The target is an N-acetyltransferase from Paracoccaceae. Its binding site combines a helical face, rich in arginines and nonpolar side chains, with a neighbouring strand and loops.

Target sequence: MAPDEEMAPVHTLLTDAFGYMEGVIDPPSSLTRMTPADLASDAAQNELWVLEPGPAACMILTVKGDTLYLGKLAVDGRLRGAGLARRMIGHAVARARALGLAHVTLQTRVELTGNQATFQRLGFREVERTAHPGYDRPTSITYRRAV

The starting design is a 94-residue minibinder: SKNKKKLTEEELIKLVLETVEEVNKKYEEEVKKTGKRNPRGYTEPFDEEKMDEIYENVKDMSDEQYEEFVDELYKKSVQPFLLSAIFLLQKKRQ

Co-folded model of the target and the binder:
Amino acid sequence: MAPDEEMAPVHTLLTDAFGYMEGVIDPPSSLTRMTPADLASDAAQNELWVLEPGPAACMILTVKGDTLYLGKLAVDGRLRGAGLARRMIGHAVARARALGLAHVTLQTRVELTGNQATFQRLGFREVERTAHPGYDRPTSITYRRAV
Amino acid sequence: SKNKKKLTEEELIKLVLETVEEVNKKYEEEVKKTGKRNPRGYTEPFDEEKMDEIYENVKDMSDEQYEEFVDELYKKSVQPFLLSAIFLLQKKRQ
């Protein structure tokens, strides 16, 4: 089975989850252009973690210096409210500990206040705000937590 | 249920880790045969009797107690089948 065929269900999970954000975030997510082959490439170079069956959730973990960067976190929309984001983040913290890294880091958009509240409740603190090119206001917030 | 055995925390941790490792071993044999490493596509069930025993020992935990137990598991192992087992138990508790 080709790697991009194996990624199709995870790609669908990601695109459905980010589709829920359409019209909420600005600028749109670059994930709107990601193919299953792009995802397979990212997974080969980093750590793709998937909660089965379904898949119910996924994330890609990337080692960056002394931090484990948690990206592409997606939860099946039908399972929202069941604590799956918390569970995946807990797994990421455990993975960072196993790798000997000091922190877990993630980003969320300024418009996604529910995500911000969730990360704060999970022990993350805001460490940076950034803007996409062409914006005169912050568009993203970087959160970091000790392991 | 006069003689229901409650496991110590250490025994329960061991049972969880053994249960997930049984699936992981089968998965690693599949990887050797196929050359593919994709735990997402690997759907062998956990041992039902072991999962039932684990559930009986976690079902009455408070949410706080369950999270503390999960933290202890993660000190011992980080693997995809552990994550799946924790999620299945969480769903059954709810």

The target's helical face includes Arg86, Arg87, Met88, His91, Ala94 and Arg95, while its strand carries Trp49, Val50 and Leu51. The binder meets them mainly through its third and fourth helices. All structures and outcomes here are computed predictions, plausible but untested by experiment. Each trial edits the best design so far, called the template, and is compared with it.

How is the thermodynamic favourability of binding affected by P80I and I86Y? In the binder's fourth helix, Pro80 rests on target Trp49 and Ile86 on target Arg87.

Prediction: It goes down sharply, and the model cannot place the variant reliably. Losing proline's rigidity or crowding target Arg87 with a ring could be responsible, but the two edits cannot be separated.

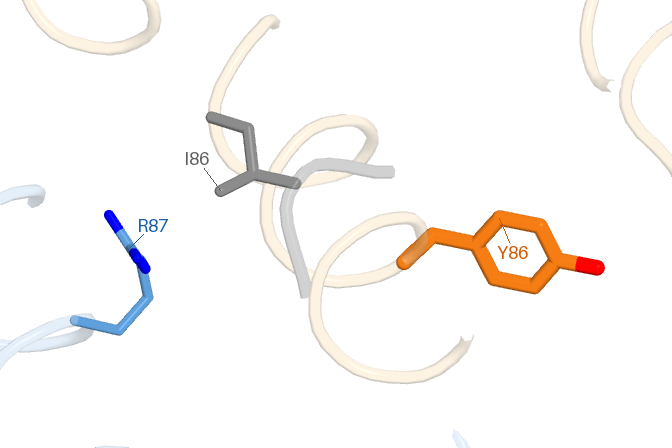
I86Y beside target Arg87, overlaid on the template's pose, with the old side chain gray, the new one orange and the target blue. Throughout, dashed lines are the polar contacts of just the one model drawn; only those that persist from model to model count as bonds in the text.

Which direction does binding move with Q90D? Gln90, in the binder's fourth helix, hydrogen-bonds to target Arg87 and to the backbone of target Ala82.

Prediction: Upward, by a wide margin. Asp90 trades those bonds for a salt bridge with target Arg87, and its negative charge probably suits this arginine-rich surface better than a neutral amide does. Q90D joins the template.

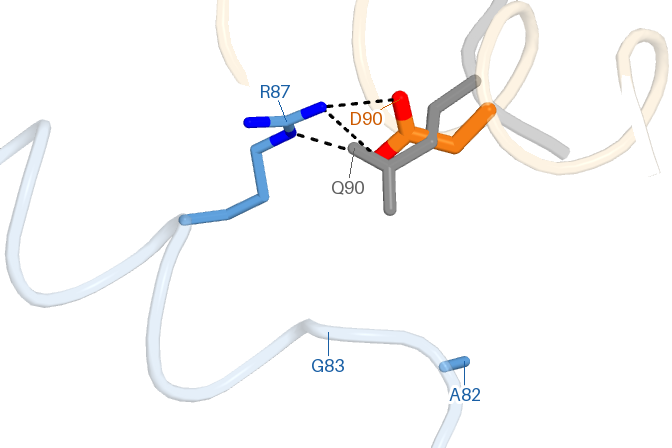
Q90D with target Ala82, Gly83 and Arg87.

What's the verdict on V78W with P80L? The binder's loop residue Val78 sits against target His91, Ala94 and Arg95, while Pro80 touches target Trp49.

Prediction: Unfavourable, with weaker binding. Trp78 reaches target Trp49, Ala94, Arg95 and Ala98 but leaves His91, and Leu80 still meets target Trp49. Binder Tyr74 also gains contact with target Gly90. The added bulk may shift the fit, though either edit could be at fault.

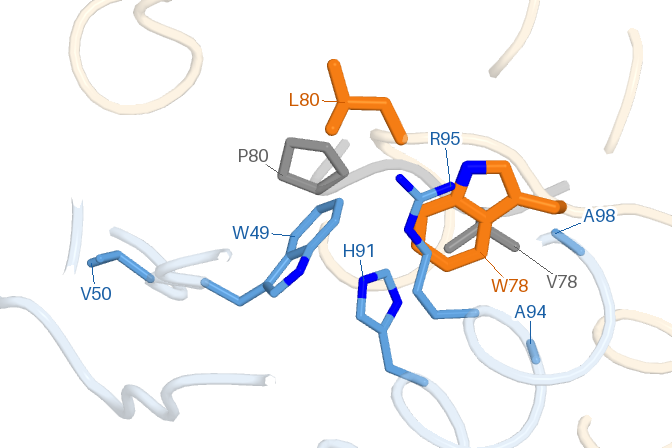
V78W and P80L with target Trp49, His91, Ala94, Arg95 and Ala98.

How do Y74H and K75Q affect the favourability of binding? In the binder's third helix, Tyr74 lies against target His91 and Ala94, and Lys75 only grazes target Arg97.

Prediction: It is essentially unaffected, so the template stays. His74 keeps both contacts and adds target Gly90, Gln75 remains peripheral, and binder Val78 loses target Arg95. One flat ring can apparently stand in for another at position 74.

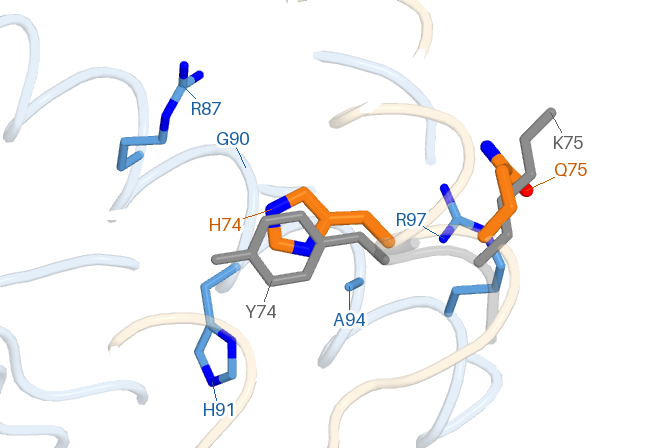
Y74H and K75Q with target Gly90, His91, Ala94 and Arg97.

Which way does binding move with V78E? The binder's valine makes nonpolar contact with target His91, Ala94 and Arg95.

Prediction: Steeply downward. Glu78 forms a salt bridge with target Arg95 and touches Ala98, but leaves target His91 and Ala94. Binder Tyr74 picks up target Gly90 and a hydrogen bond to the target's Arg87 backbone. The new charge pair probably cannot repay the loss of valine's snug fit.

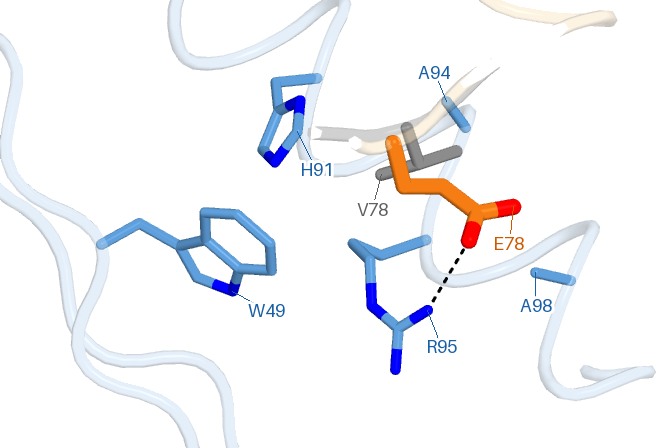
V78E with target His91, Ala94, Arg95 and Ala98.

What's the verdict on R40V and F87L? The binder's loop residue Arg40 touches target Pro9 and Val10 and pairs with target Glu52. Phe87, in its fourth helix, covers target Leu51 and Leu84.

Prediction: Unfavourable, as binding weakens. Val40 touches only target Val50, while Leu87 keeps the ring's partners and adds target Arg87. Binder Asn38 loses its bond to target Glu6, and binder Leu83 leaves target Met88. Removing either the charge or the ring might loosen these neighbours.

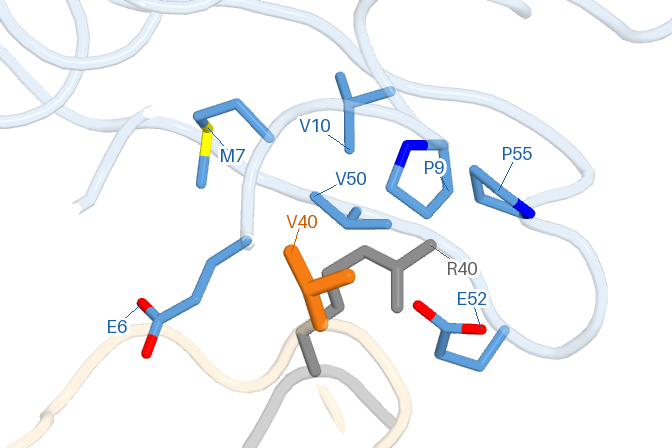
R40V with target Glu6, Pro9, Val10, Val50 and Glu52.

How is the favourability of binding affected by N38H and Q79K? Both lie in binder loops, where Asn38 hydrogen-bonds to target Glu6 and Gln79 brushes target Trp49 and His91.

Prediction: It hardly changes, and neither edit is kept. His38 only skims target Glu6, Lys79 finds no lasting partner, and binder Pro80 slips off target Trp49. The asparagine's hydrogen bond seems to contribute little.

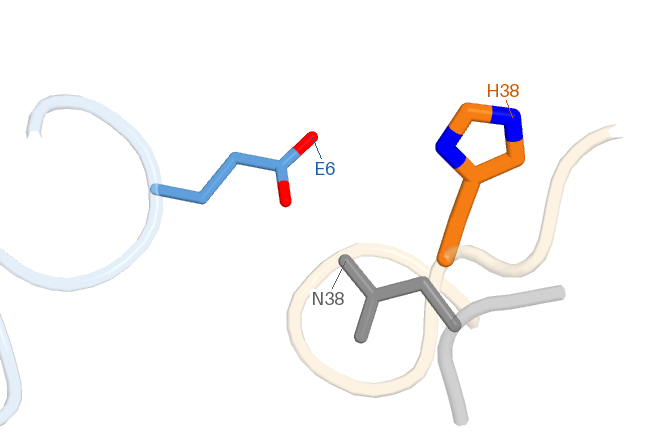
N38H beside target Glu6.

Which direction does binding move with V70Y? Val70, in the binder's third helix, leans on target Arg87.

Prediction: Downward. Tyr70 keeps that contact and adds a hydrogen bond to the same residue's backbone, so the contacts do not explain the decline. The ring may be too large to sit comfortably here.

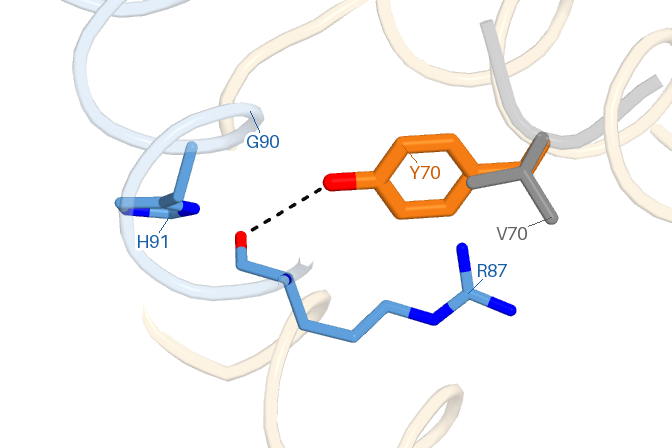
V70Y with target Arg87, Gly90 and His91.

What's the verdict on Y74L with V78E? Binder Tyr74 and Val78 share target His91 and Ala94, and the valine also reaches target Arg95.

Prediction: Strongly unfavourable, with no dependable bound arrangement. V78E is already very costly alone, so this trial says little about leucine, although removing the ring may further undermine the same patch.

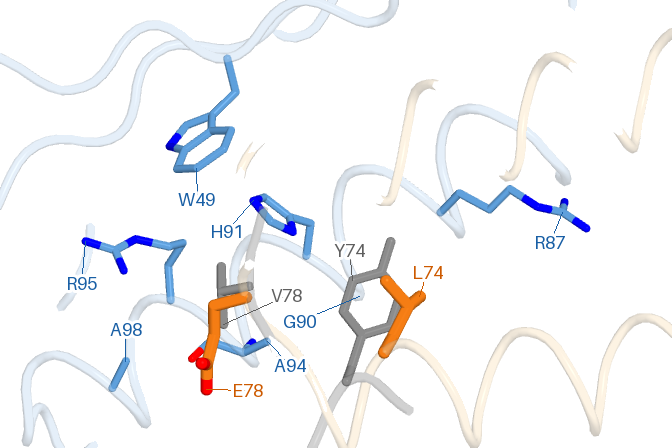
Y74L and V78E with target His91, Ala94 and Arg95.

How do E67R and L83K affect the thermodynamic favourability of binding? Glu67, in the binder's third helix, forms salt bridges with target Arg86 and Arg87. Leu83, in its fourth, nestles against target Arg87 and Met88.

Prediction: It drops greatly, and the binder's placement becomes uncertain. Both edits bring positive charge toward target arginines, one replacing an acid and the other a hydrophobic side chain. Either could plausibly disrupt the interface.

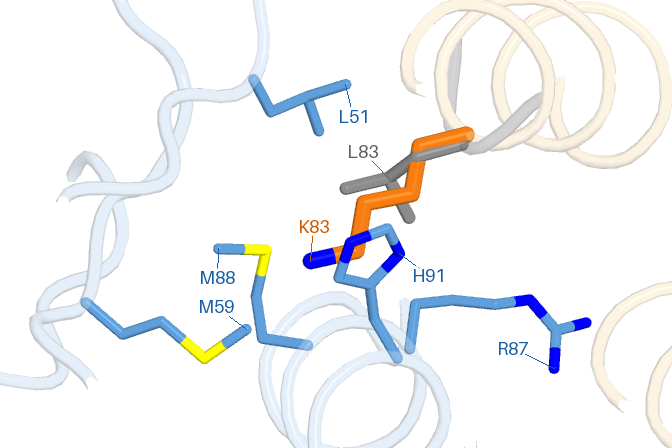
L83K overlaid on the template's pose, with target Leu51, Met59, Arg87, Met88 and His91.

Where does binding move with V78M and F87M? Binder Val78 contacts target His91, Ala94 and Arg95, and binder Phe87 contacts target Leu51 and Leu84.

Prediction: Far downward. The methionines keep these partners and add target Ala98 and Arg87 respectively, while binder Leu83 loses target Met88. Flexible chains may fill these spaces less well than a compact branch and a rigid ring, though neither edit is tested alone.

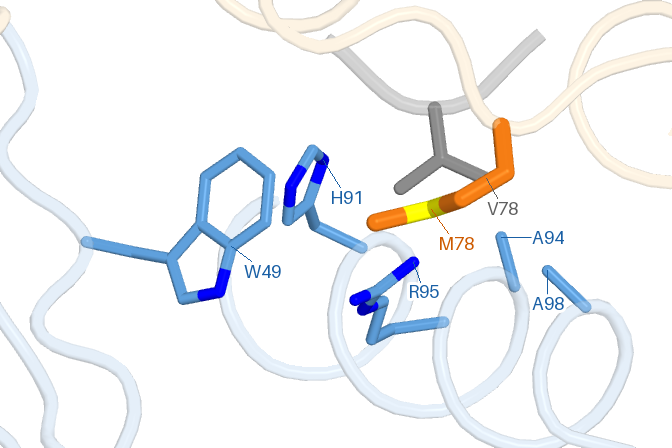
V78M with target His91, Ala94, Arg95 and Ala98.

What's the verdict on N38R and P80Q? Binder Asn38 hydrogen-bonds to target Glu6, and Pro80 rests on target Trp49.

Prediction: Favourable: binding improves, and both edits enter the template. Arg38 has only a glancing contact with target Glu6. Gln80 stays on target Trp49 and adds a hydrogen bond to the backbone of target Val50. That bond to the strand is a likely contributor, but the pairing leaves the credit unresolved.

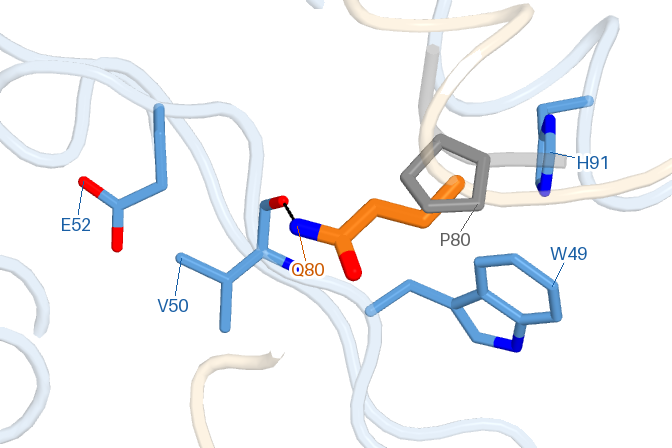
P80Q with target Trp49, Val50, Glu52 and His91.

How is the favourability of binding affected by R40L and V70E? Binder Arg40 now lies against target Glu6 and Val10, and Val70 against target Arg87.

Prediction: It falls a long way, and no reliable complex emerges. An acid near an arginine might look attractive, but a partly buried Glu70 could lose its water without forming a good salt bridge. The loop edit may also contribute.

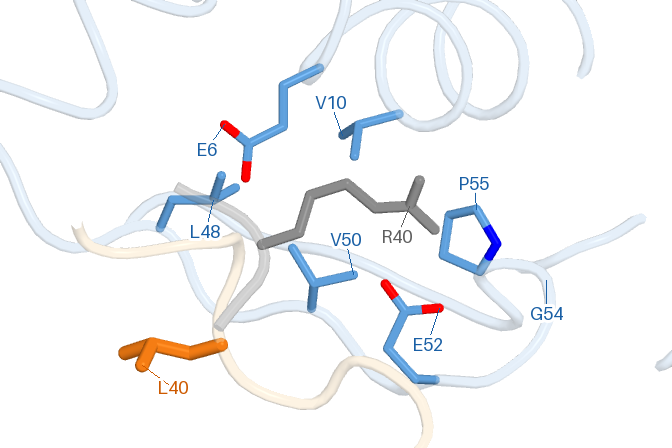
R40L overlaid on the template's pose, with target Glu6, Val10, Val50 and Glu52.

Which direction does binding move with R40K and E44D? In the binder's loop, Arg40 touches target Glu6 and Val10, while Glu44 has no consistent partner.

Prediction: Upward, and the template takes both edits. Lys40 makes no lasting contact and Asp44 just brushes target Glu52. However, binder Arg38, Tyr42 and Thr43 gain contacts with target Val50, Glu52 and Pro53 respectively, while binder Val78 loses target His91. The benefit seems indirect, arising from a resettled loop.

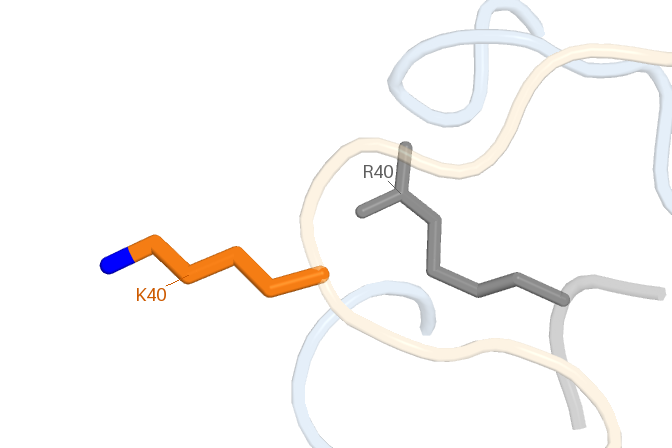
R40K, with the earlier binder overlaid on the variant's pose.

What's the verdict on Y74T? Binder Tyr74 lies across target His91 and Ala94 and hydrogen-bonds to that histidine.

Prediction: Unfavourable, with weaker binding. Thr74 scarcely reaches target Ala94. Binder Val70 gains contact with target Arg87, but binder Arg37 loses its packing against target Glu6. Given that histidine is tolerated here, threonine probably lacks the reach and flat surface of a ring.

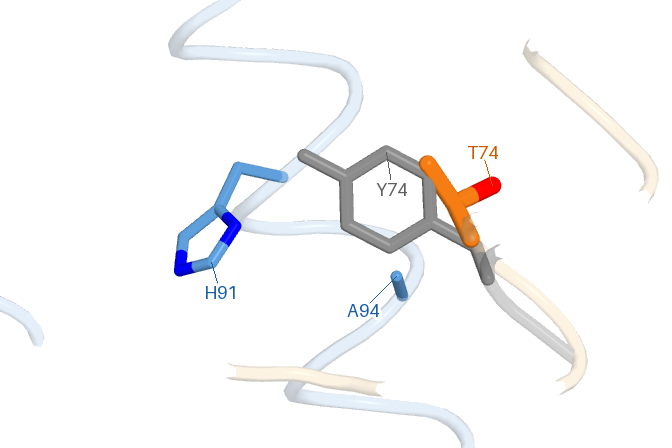
Y74T with target His91 and Ala94.

How does Q80F affect the thermodynamic favourability of binding? Binder Gln80 touches target Trp49 and bonds to the backbone of target Val50.

Prediction: It goes down substantially. Phe80 still meets target Trp49, but its side chain cannot form the hydrogen bond. Other contacts shift, with binder Thr43 leaving target Pro53 and Val78 trading target Arg95 for Ala98. The polar link probably helps align the binder along the strand.

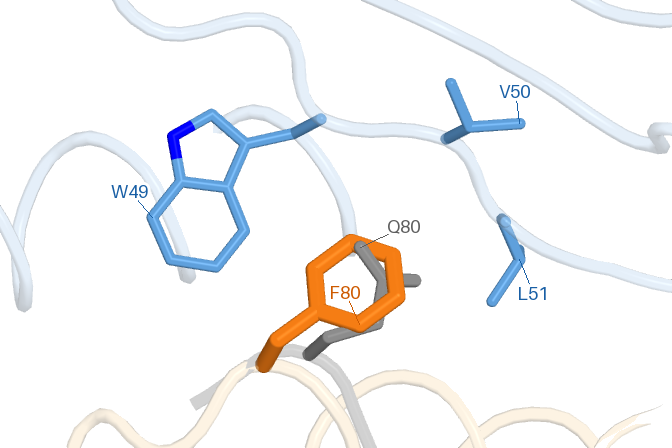
Q80F with target Trp49, Val50 and Leu51.

Which way does binding move with R38N and L83I? Binder Arg38 now touches target Val50 and forms a salt bridge with target Glu52. Binder Leu83 sits among target Arg87, Met88 and His91.

Prediction: Sharply downward. Asn38 touches target Glu52 without a charge pair, and Ile83 exchanges target Arg87 for Leu51. Among other shifts, binder Tyr74 loses its bond to target His91. The missing charge, isoleucine's different branching, or both may be responsible.

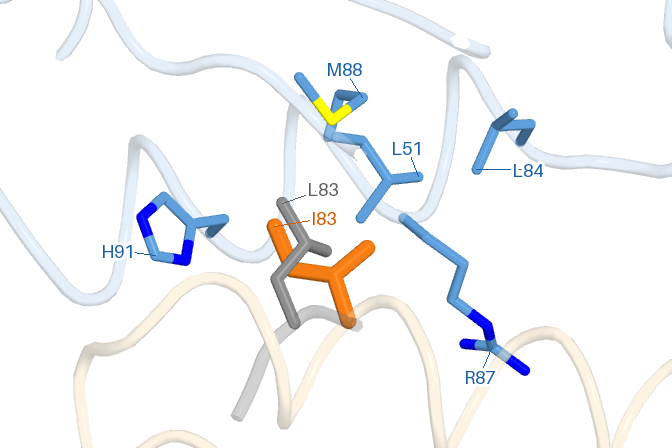
L83I with target Leu51, Leu84, Arg87, Met88 and His91.

What's the verdict on V70Q? In this template, binder Val70 makes only slight contact with target Arg87.

Prediction: Highly unfavourable, and the model finds no trustworthy placement. So slight a contact does not explain the loss. Alongside the tyrosine and glutamate variants, it suggests that a small nonpolar residue here helps seat the binder's helices.

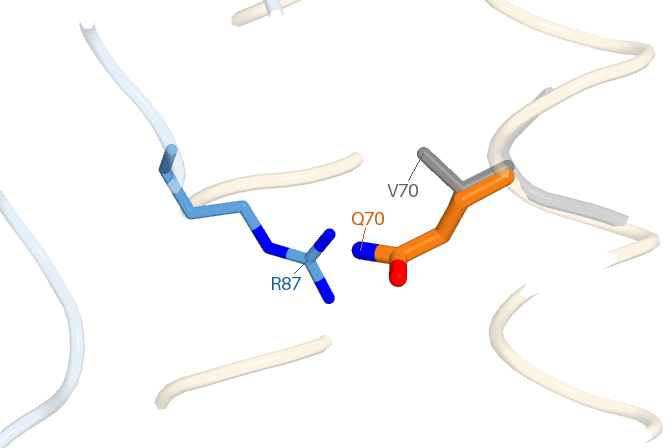
V70Q overlaid on the template's pose, beside target Arg87.

The best design overall carries N38R, R40K, E44D, P80Q and Q90D, and is predicted to bind far better than the start, with a confidently modelled interface.

Final sequence: SKNKKKLTEEELIKLVLETVEEVNKKYEEEVKKTGKRRPKGYTDPFDEEKMDEIYENVKDMSDEQYEEFVDELYKKSVQQFLLSAIFLLDKKRQ

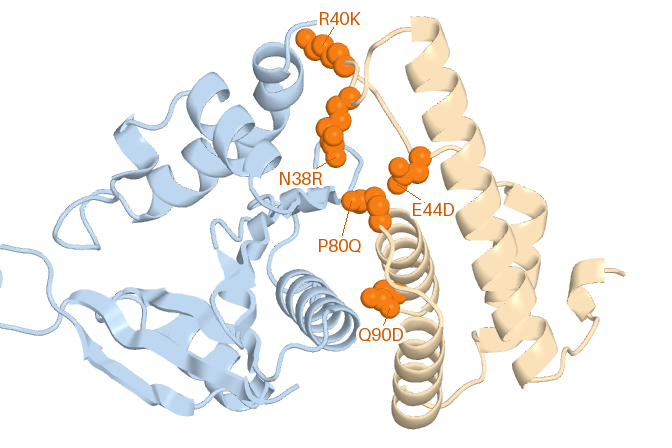
The final complex, with the target pale blue, the binder pale orange and side chains that differ from the start as orange spheres.

Against this target, the predictions favour acids facing the arginines, beside a closely fitted nonpolar core. Binder Glu67 pairs with target Arg86 and Arg87, and Asp90, the clearest single gain, also pairs with target Arg87. The binder's core does best with a ring at 74 and compact valine at 78 around target Ala94, and with small, nonpolar Val70 nearby. Binder Leu83, Ile86 and Phe87 complete the packing, though their evidence comes only from paired edits.

Along the target's strand, the predictions favour a hydrogen-bonding glutamine at binder position 80 and a loop that brings binder Arg38 to target Glu52. They argue against large hydrophobic groups at binder position 80, longer side chains at 70 or 78, and positive charge facing the target's arginines. An extra contact or salt bridge is not expected to help if it disturbs the fit of the core.